# Substitutions in a minibinder against a UbiX family flavin prenyltransferase

The target was a UbiX family flavin prenyltransferase from Thermoproteota.

Target sequence: MIDSRRSEVLKVFLGITGASGCVLAIRFAELLKKLNSYIVASYTSNALLVADSECVSREWFISKLGEYVDELYDENRIDASIASSSNTLDVYTLIPASIKTLALIVNGIGSNLITRAILNGLRMKRKVIAIVRESPLGEIELKILYRAARAGIIIIPAVIGFYAYPQNLGDIVDFIIGKVFDVLELQHSLYRRWKSAKETKTQDPCQILYGSKDS

Starting binder sequence: NDYRLLARFAARRVRRRLRQLGPSRANRRLRRAALRILRRAASGGDGSERFYARANERLNRINRQLHEAIRRQ

Predicted starting complex, target first:
């Protein structure tokens, strides 16, 4: 659950790039909407290719995002208003962040709206968070990730926290988004904390996959 | 294709915010500006991607102004 006791409206940039995890972007926007956040989103053409593959269709994806965000742009809208000091947002996110996009950013290449917005966020010393989904990672990818971290990007890998006892896909998604909320210092109950995972009604991953049904 | 879809949802957001906008003198001017932008977008212009990209931009910009005005109420 999202704690709505925050009094200030959070203004968030949501950049959506070509990596697996379109559903993460939608869920993040949905949860921010519940906090009455102001959301400016942009997507790449590669993100639409991914959405066609894993998120119903690009039309569905755009439509669903449109339900939650306040401004929605494709990557080709190089409007300086998002990158200007008069329109600087509070938080900048890449969800998901492709290795390609991170490579452009760490080399200072503002080739589209997303890379321009992220570079402005870094320049203006705002929190910049990237959910990275790539597997496997070789030396080339790891070097890019290291440089991104050195530039001030907070890297959150899109990984499963089994200790949270996920019961379904939604729980896995909410664990990952919950880590973003942790970085933003937003109170939430999206996932179970490490110290107290056992409850009488919740099965651990081994019980779900291998628990006795007919022993 | 995408630009028409973007402009359509931007227009829906603007109309929603217009329903939330209170009746002050300053808000009356903002309401009139938003309605002009909505009418232009609904006209479809020349039907081009450029027209709808501009419509989306104008709708997003007025939506931002509406948001700020509603917050000050």
């Amino acid at each position: 659950m999202i704690d709505s006791r925050r009094s200030e409206v959070l203004k968030v940039f949501l950049g959506i790039t070509g990596a697996s995890g379109c559903v993460l972007a939608i869920r993040f926007a949905e949860l921010l909407k519940k906090l009455n956040s102001y959301i400016v989103a942009s997507y790449t053409s590669n993100a639409l290719l991914v959405a066609d593959s894993e998120c119903v269709s690009r039309e569905w994806f755009i439509s669903k995002l449109g339900e939650y965000v306040d401004e929605l742009y494709d990557e080709n809208r190089i409007d300086a208003s998002i990158a200007s000091s008069s329109n600087t947002l509070d938080v900048y996110t890449l969800i998901p962040a492709s290795i390609k996009t991170l490579a452009l950013i760490v080399n200072g290449i503002g080739s589209n709206l997303i890379t321009r917005a992220i570079l402005n966020g870094l320049r203006m010393k705002r929190k910049v968070i990237a959910i990275v989904r790539e597997s496997p990672l070789g030396e080339i990818e790891l070097k890019i990730l290291y440089r991104a971290a050195r530039a001030g990007i907070i890297i959150i890998p899109a990984v499963i926290g089994f200790y949270a006892y996920p019961q379904n896909l939604g729980d896995i998604v909410d664990f990952i988004i919950g880590k973003v909320f942790d970085v933003l210092e937003l109170q939430h109950s999206l996932y179970r904390r490490w110290k107290s995972a056992k409850e009488t009604k919740t099965q651990d991953p081994c019980q779900i996959l291998y628990g006795s049904k007919d022993s | 294709n995408d630009y028409r879809l973007l402009a359509r949802f931007a227009a829906r957001r603007v109309r929603r915010r217009l329903r939330q906008l209170g009746p002050s003198r300053a808000n009356r001017r903002l309401r009139r500006a938003a309605l002009r932008i909505l009418r232009r977008a609904a006209s479809g212009g020349d039907g081009s991607e450029r027209f709808y990209a501009r419509a989306n931009e104008r709708l997003n910009r007025i939506n931002r102004q509406l948001h700020e005005a509603i917050r000050r109420q």

All structures and binding changes described here were predicted by computation, not observed in experiments.

## 1. Phe9Ala + Leu38Ile

Binder Phe9, in helix 1, rested against target Ser63, while Leu38, in helix 2, had no steady partner. The substitutions were predicted to help binding, and this candidate became the working design. Neither new residue engaged the target, but binder His67 gained contact with target Val9. Removing the bulky ring may have eased the fit, although neither change was tested alone.

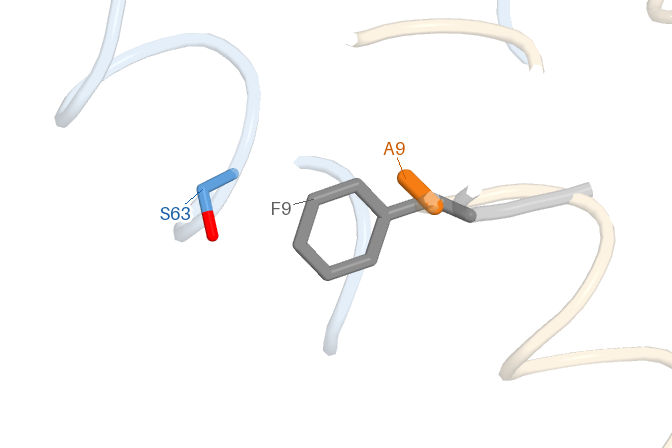
Phe9Ala beside target Ser63, with the old side chain gray, the new one orange and the target blue. Only one of the repeated predictions is pictured each time, with dashes for its possible hydrogen bonds; some don't hold up in repeat predictions, and the text doesn't count them.

## 2. Arg16Phe + Glu57Arg

Binder Arg16, in helix 1, grazed target Glu67, and Glu57, in helix 3, lay near the similarly charged target Asp79. The computed verdict was strongly destabilizing for binding. Phe16 found no partner, and Arg57 approached target Arg77, possibly trading one repulsion for another.

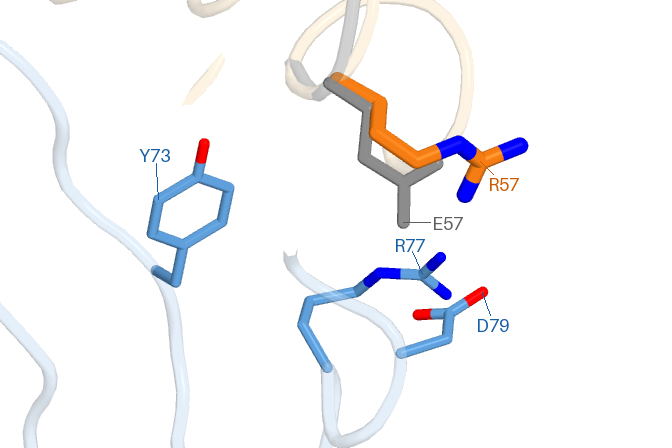
Glu57Arg with target Tyr73, Arg77 and Asp79.

## 3. Asn63Asp + Arg71Leu

In binder helix 3, Asn63 hydrogen-bonded to the backbone of target Asp70, and Arg71 leaned on target Val9. When both substitutions were introduced, predicted affinity fell sharply. The candidate could not be placed reliably on the target. Aspartate lacks the amide's hydrogen-bond donor and may have been repelled by Asp70.

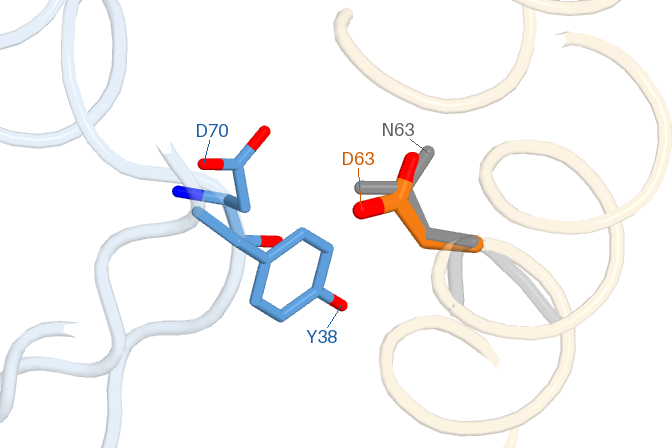
Asn63Asp, overlaid on the earlier design's pose, with target Tyr38 and Asp70.

## 4. Ile62Ala

The binder's Ile62, in helix 3, made no lasting target contact. The variant was modelled as about as good a binder as the working design, which was retained. Ala62 also stayed clear of the interface, probably explaining the tolerance, although binder Asp2 settled against the target's own Ile62.

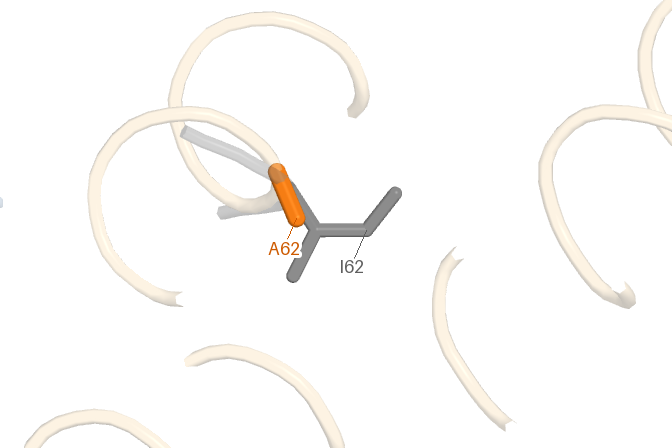
Ile62Ala, with no target residue close enough to show.

## 5. Arg61Glu

Binder Arg61, in helix 3, likewise lacked a steady partner. With Arg61Glu, predicted binding held steady, and the change was not kept. Glu61 gained no contact, suggesting that charge mattered little here.

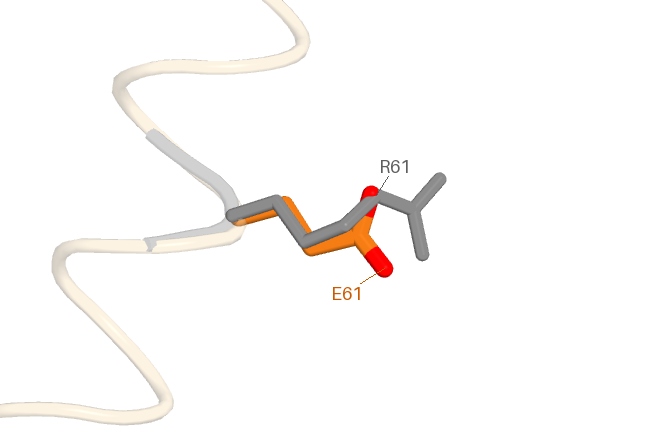
Arg61Glu, with no target residue within drawing range.

## 6. Glu57Ala

Binder Glu57, near target Asp79, was now replaced alone. Computed binding stayed about level, and the working design was unchanged. Ala57 only brushed target Arg77. Since removing the acid brought no gain, the apparent repulsion probably cost little.

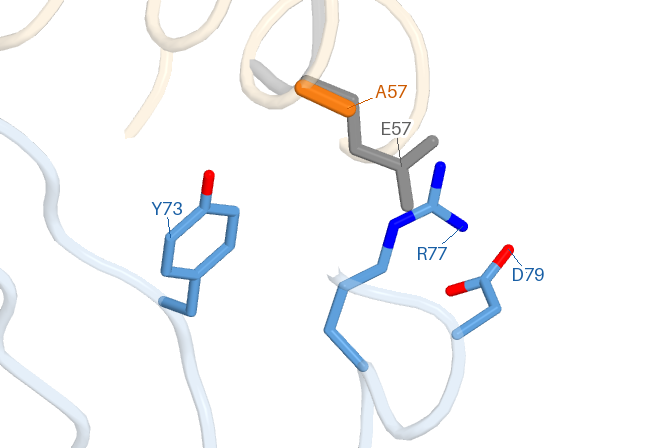
Glu57Ala with target Tyr73, Arg77 and Asp79.

## 7. Arg71Asn

Binder Arg71 lay against target Val9. Its replacement made no appreciable difference to predicted binding and was not adopted. Asn71 touched target Val9 and Asn36 only lightly, so the arginine's packing seemed dispensable.

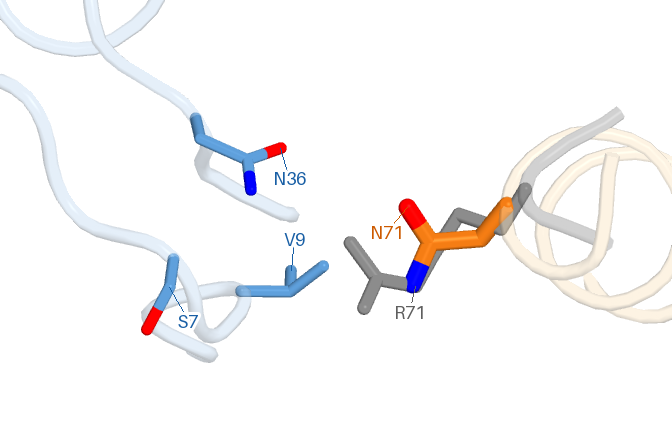
Arg71Asn with target Ser7, Val9 and Asn36.

## 8. Arg13Leu

Binder Arg13, in helix 1, hydrogen-bonded to the backbone of target Gly66, Val69 and Asp70 and rested on Asp70. The substitution was computed to be severely destabilizing for binding. No dependable bound arrangement emerged. A guanidinium group can donate hydrogen bonds to several carbonyls at once, whereas a leucine side chain donates none, so an anchor had probably been removed.

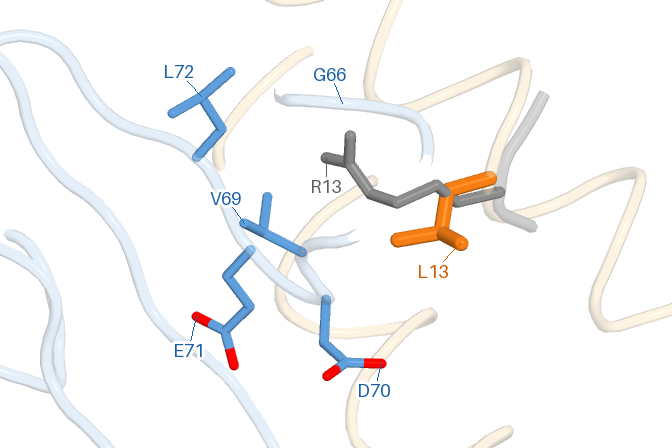
Arg13Leu with target Gly66, Val69, Asp70, Glu71 and Leu72.

## 9. Asn60Leu + His67Trp

In binder helix 3, Asn60 packed against target Glu71 and Tyr73 and hydrogen-bonded to the Leu72 backbone, while His67 contacted target Val9 and Tyr38. This candidate was predicted to bind far worse than the working design.

Both new residues preserved the packing, but Leu60 lost the hydrogen bond. Binder Asn56 also lost its bond to Leu72, and binder Tyr3 and Arg64 lost their packing. The missing amide was a plausible cause, although tryptophan's bulk could have contributed.

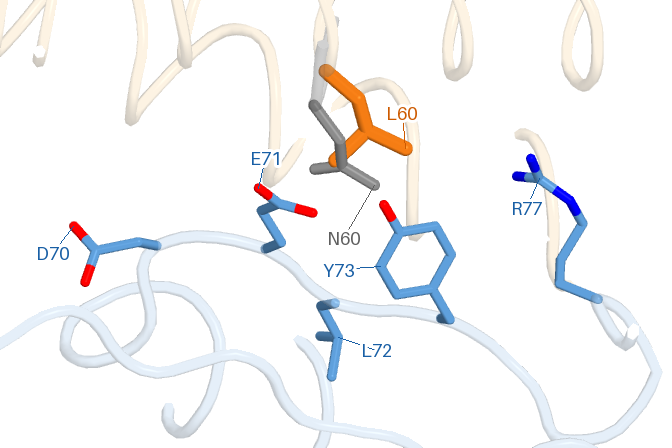
Asn60Leu with target Glu71, Leu72, Tyr73 and neighbours.

## 10. Glu57Trp + Asn63Arg

Binder Glu57 sat near target Asp79, and Asn63 bonded to the backbone of target Asp70. With these substitutions, modelled binding weakened greatly.

Trp57 skimmed target Tyr73, Arg77 and Ala80. Arg63 kept the backbone bond and added packing and a salt bridge with Asp70, but binder Arg17 lost its own bridge there, and binder Leu5 and Arg64 lost packing contacts. The new ion pair may merely have displaced an existing one.

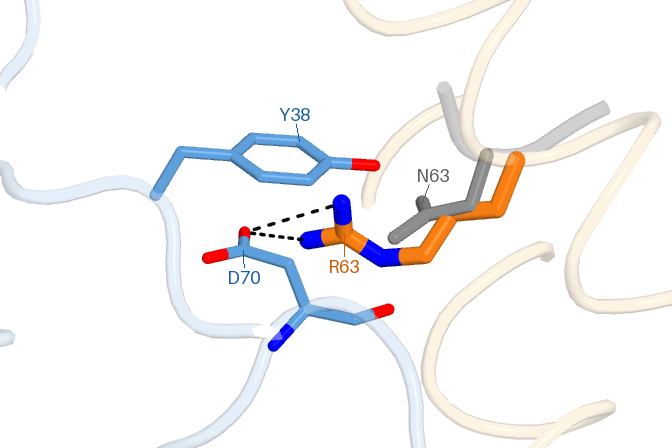
Asn63Arg with target Tyr38 and Asp70.

## 11. Asp2Asn + Asn56Arg

Binder Asp2, in helix 1, lightly touched target Tyr43, Leu48 and Ile62, while Asn56, in helix 3, hydrogen-bonded to the backbone of target Leu72. Predicted binding went down steeply. The complex was too uncertain for contacts to be assigned. Arginine may have been too long to replace the short amide, but its effect was not isolated.

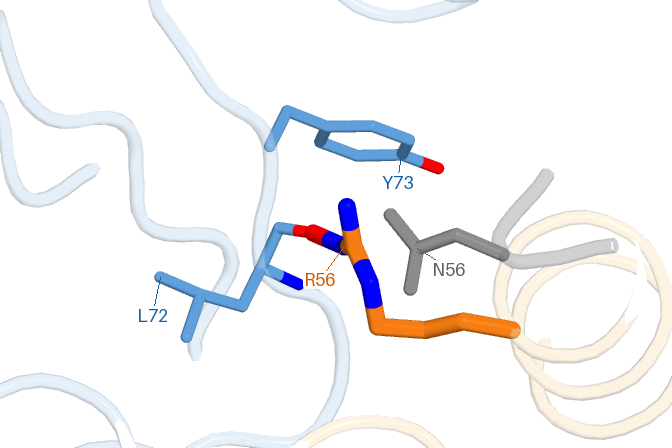
Asn56Arg with target Leu72 and Tyr73.

## 12. Asn60Met + Arg71Val

Binder Asn60 engaged the target strand from Glu71 to Tyr73, and Arg71 met target Val9. The pair was predicted to hurt binding badly. Met60 retained only Tyr73, Val71 had no steady contact, and binder Tyr3, Asn56 and Arg64 suffered the same losses as in candidate 9. That recurrence suggested that Asn60's hydrogen bond helped seat the wider interface.

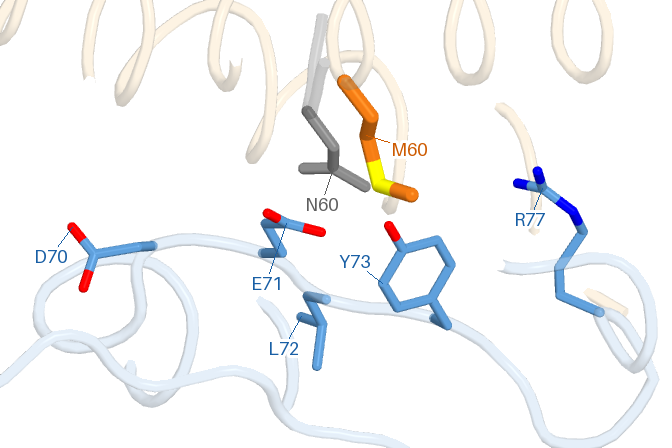
Asn60Met with target Glu71, Leu72, Tyr73 and neighbours.

## 13. Arg17Ser + Arg71Pro

Binder Arg17, in helix 1, formed a salt bridge with target Asp70, while Arg71 lay on target Val9. The predicted verdict was destabilizing for binding. Both contacts disappeared, and target Ile62 met binder Asp2 instead of Leu5. The lost ion pair was a likely cost, though proline could also have disturbed the end of helix 3.

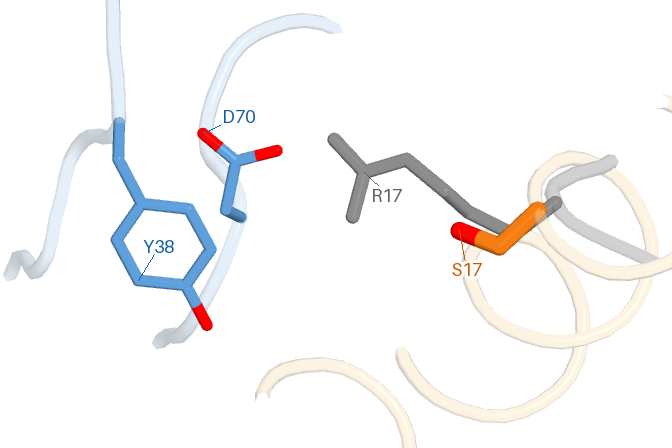
Arg17Ser with target Tyr38 and Asp70.

## 14. Ala9Leu

Binder Ala9, inherited from candidate 1, had no persistent target contact. When leucine was put there, predicted affinity rose, and this candidate became the working design. Leu9 nestled against Ile62 and Ser63 on a target helix, although binder Leu5 lost contact with target Glu59. Leucine apparently reached a surface that alanine could not, perhaps fitting it more easily than the original rigid ring.

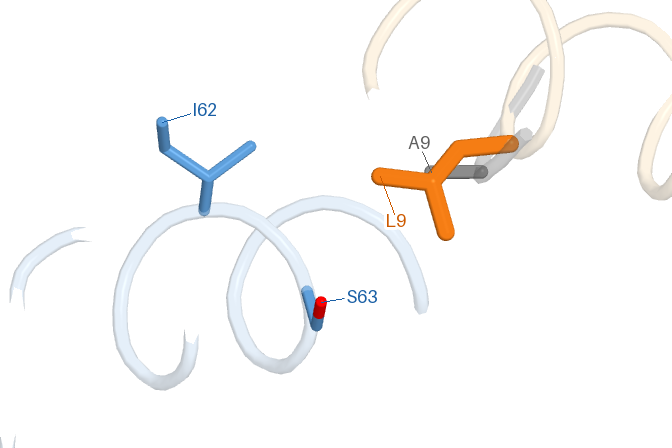
Ala9Leu with target Ile62 and Ser63.

## 15. Leu6Phe + Asn60Asp

Binder Leu6, in helix 1, packed against target Tyr43 and Leu72, and Asn60 bonded to the Leu72 backbone between target Glu71 and Tyr73. The variant was modelled as a far poorer binder than the new working design. It had no trustworthy placement on the target. Crowding by phenylalanine or an acid beside Glu71 could each have been responsible.

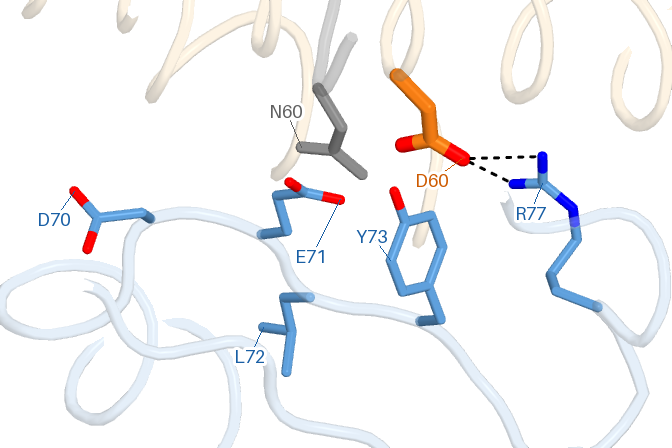
Asn60Asp with target Asp70, Glu71, Leu72, Tyr73 and Arg77.

## 16. Arg25Pro + Glu68Asp

Binder Arg25, in helix 2, had no steady partner, while Glu68, in helix 3, formed a salt bridge with target Lys11. With both changes, computed binding held roughly steady, and neither was kept. Pro25 and Asp68 made no lasting contacts, while binder Leu5 regained target Glu59. The bridge was apparently either minor or compensated for.

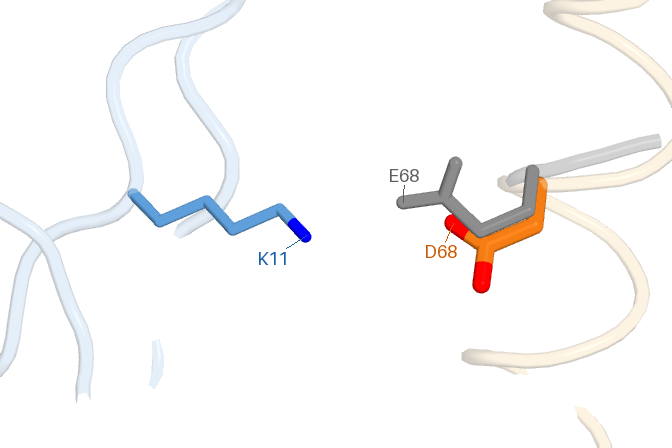
Glu68Asp with target Lys11.

## 17. Tyr3Trp + Arg17His

In binder helix 1, Tyr3 both hydrogen-bonded to and rested on target Asp74, and Arg17 paired with target Asp70 despite lying near target Lys33. Predicted binding dropped heavily. Neither new residue held a contact, and binder Asn60 lost its bond to target Leu72. Tryptophan lacks tyrosine's hydroxyl, and histidine is shorter than arginine and mostly uncharged, so either could have contributed.

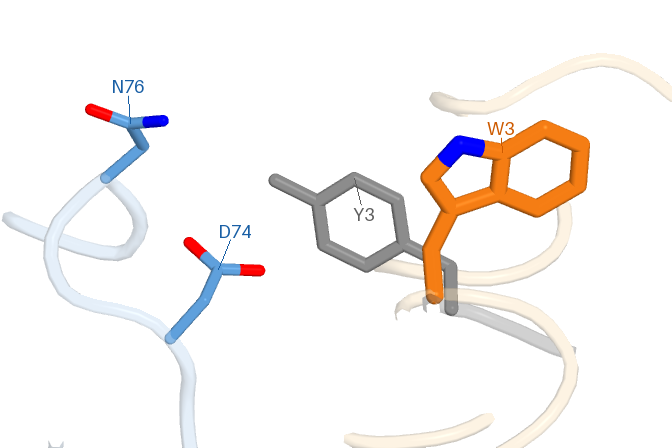
Tyr3Trp with target Asp74 and Asn76.

## The final design and the target's preferences

Candidate 14, carrying Phe9Leu + Leu38Ile relative to the start, was the best overall. Its interface was confidently modelled, and it was predicted to bind far better than the starting design.

Final binder sequence: NDYRLLARLAARRVRRRLRQLGPSRANRRLRRAALRIIRRAASGGDGSERFYARANERLNRINRQLHEAIRRQ

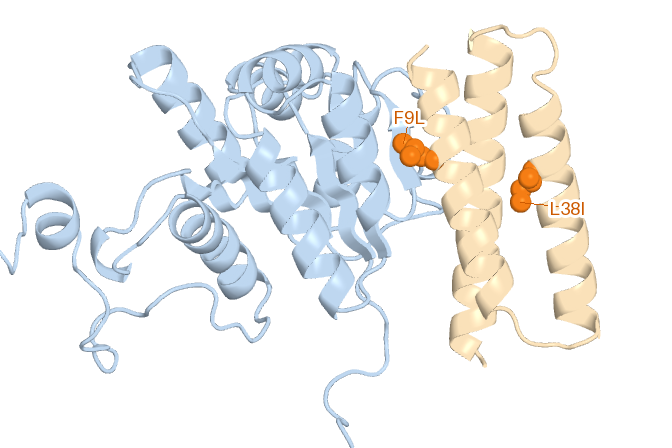
The final complex, with the target pale blue, the binder pale orange and the side chains changed by Phe9Leu + Leu38Ile as orange spheres.

The predictions favored polar side chains that hydrogen-bond to the target backbone: binder Arg13 to Gly66 and Asp70, Asn56 and Asn60 to Leu72, and Asn63 to Asp70. They also favored keeping a long cation at binder position 17 for target Asp70 and a tyrosine at position 3 for target Asp74. Of these, only Arg13 was tested alone. Binder Arg64 and His67 added contacts around target Tyr38, though their individual worth was unresolved.

For packing, the favored design used medium-sized aliphatic residues, with binder Leu5 and Leu9 on target Ile62 and Leu6 on target Tyr43 and Leu72. The evidence was clearest at position 9. Binder positions 57, 61, 62 and 71 each tolerated a single substitution without gain. The predictions argued against exchanging the backbone-binding residues for hydrophobic, acidic or much longer ones, even where packing survived or a new salt bridge formed.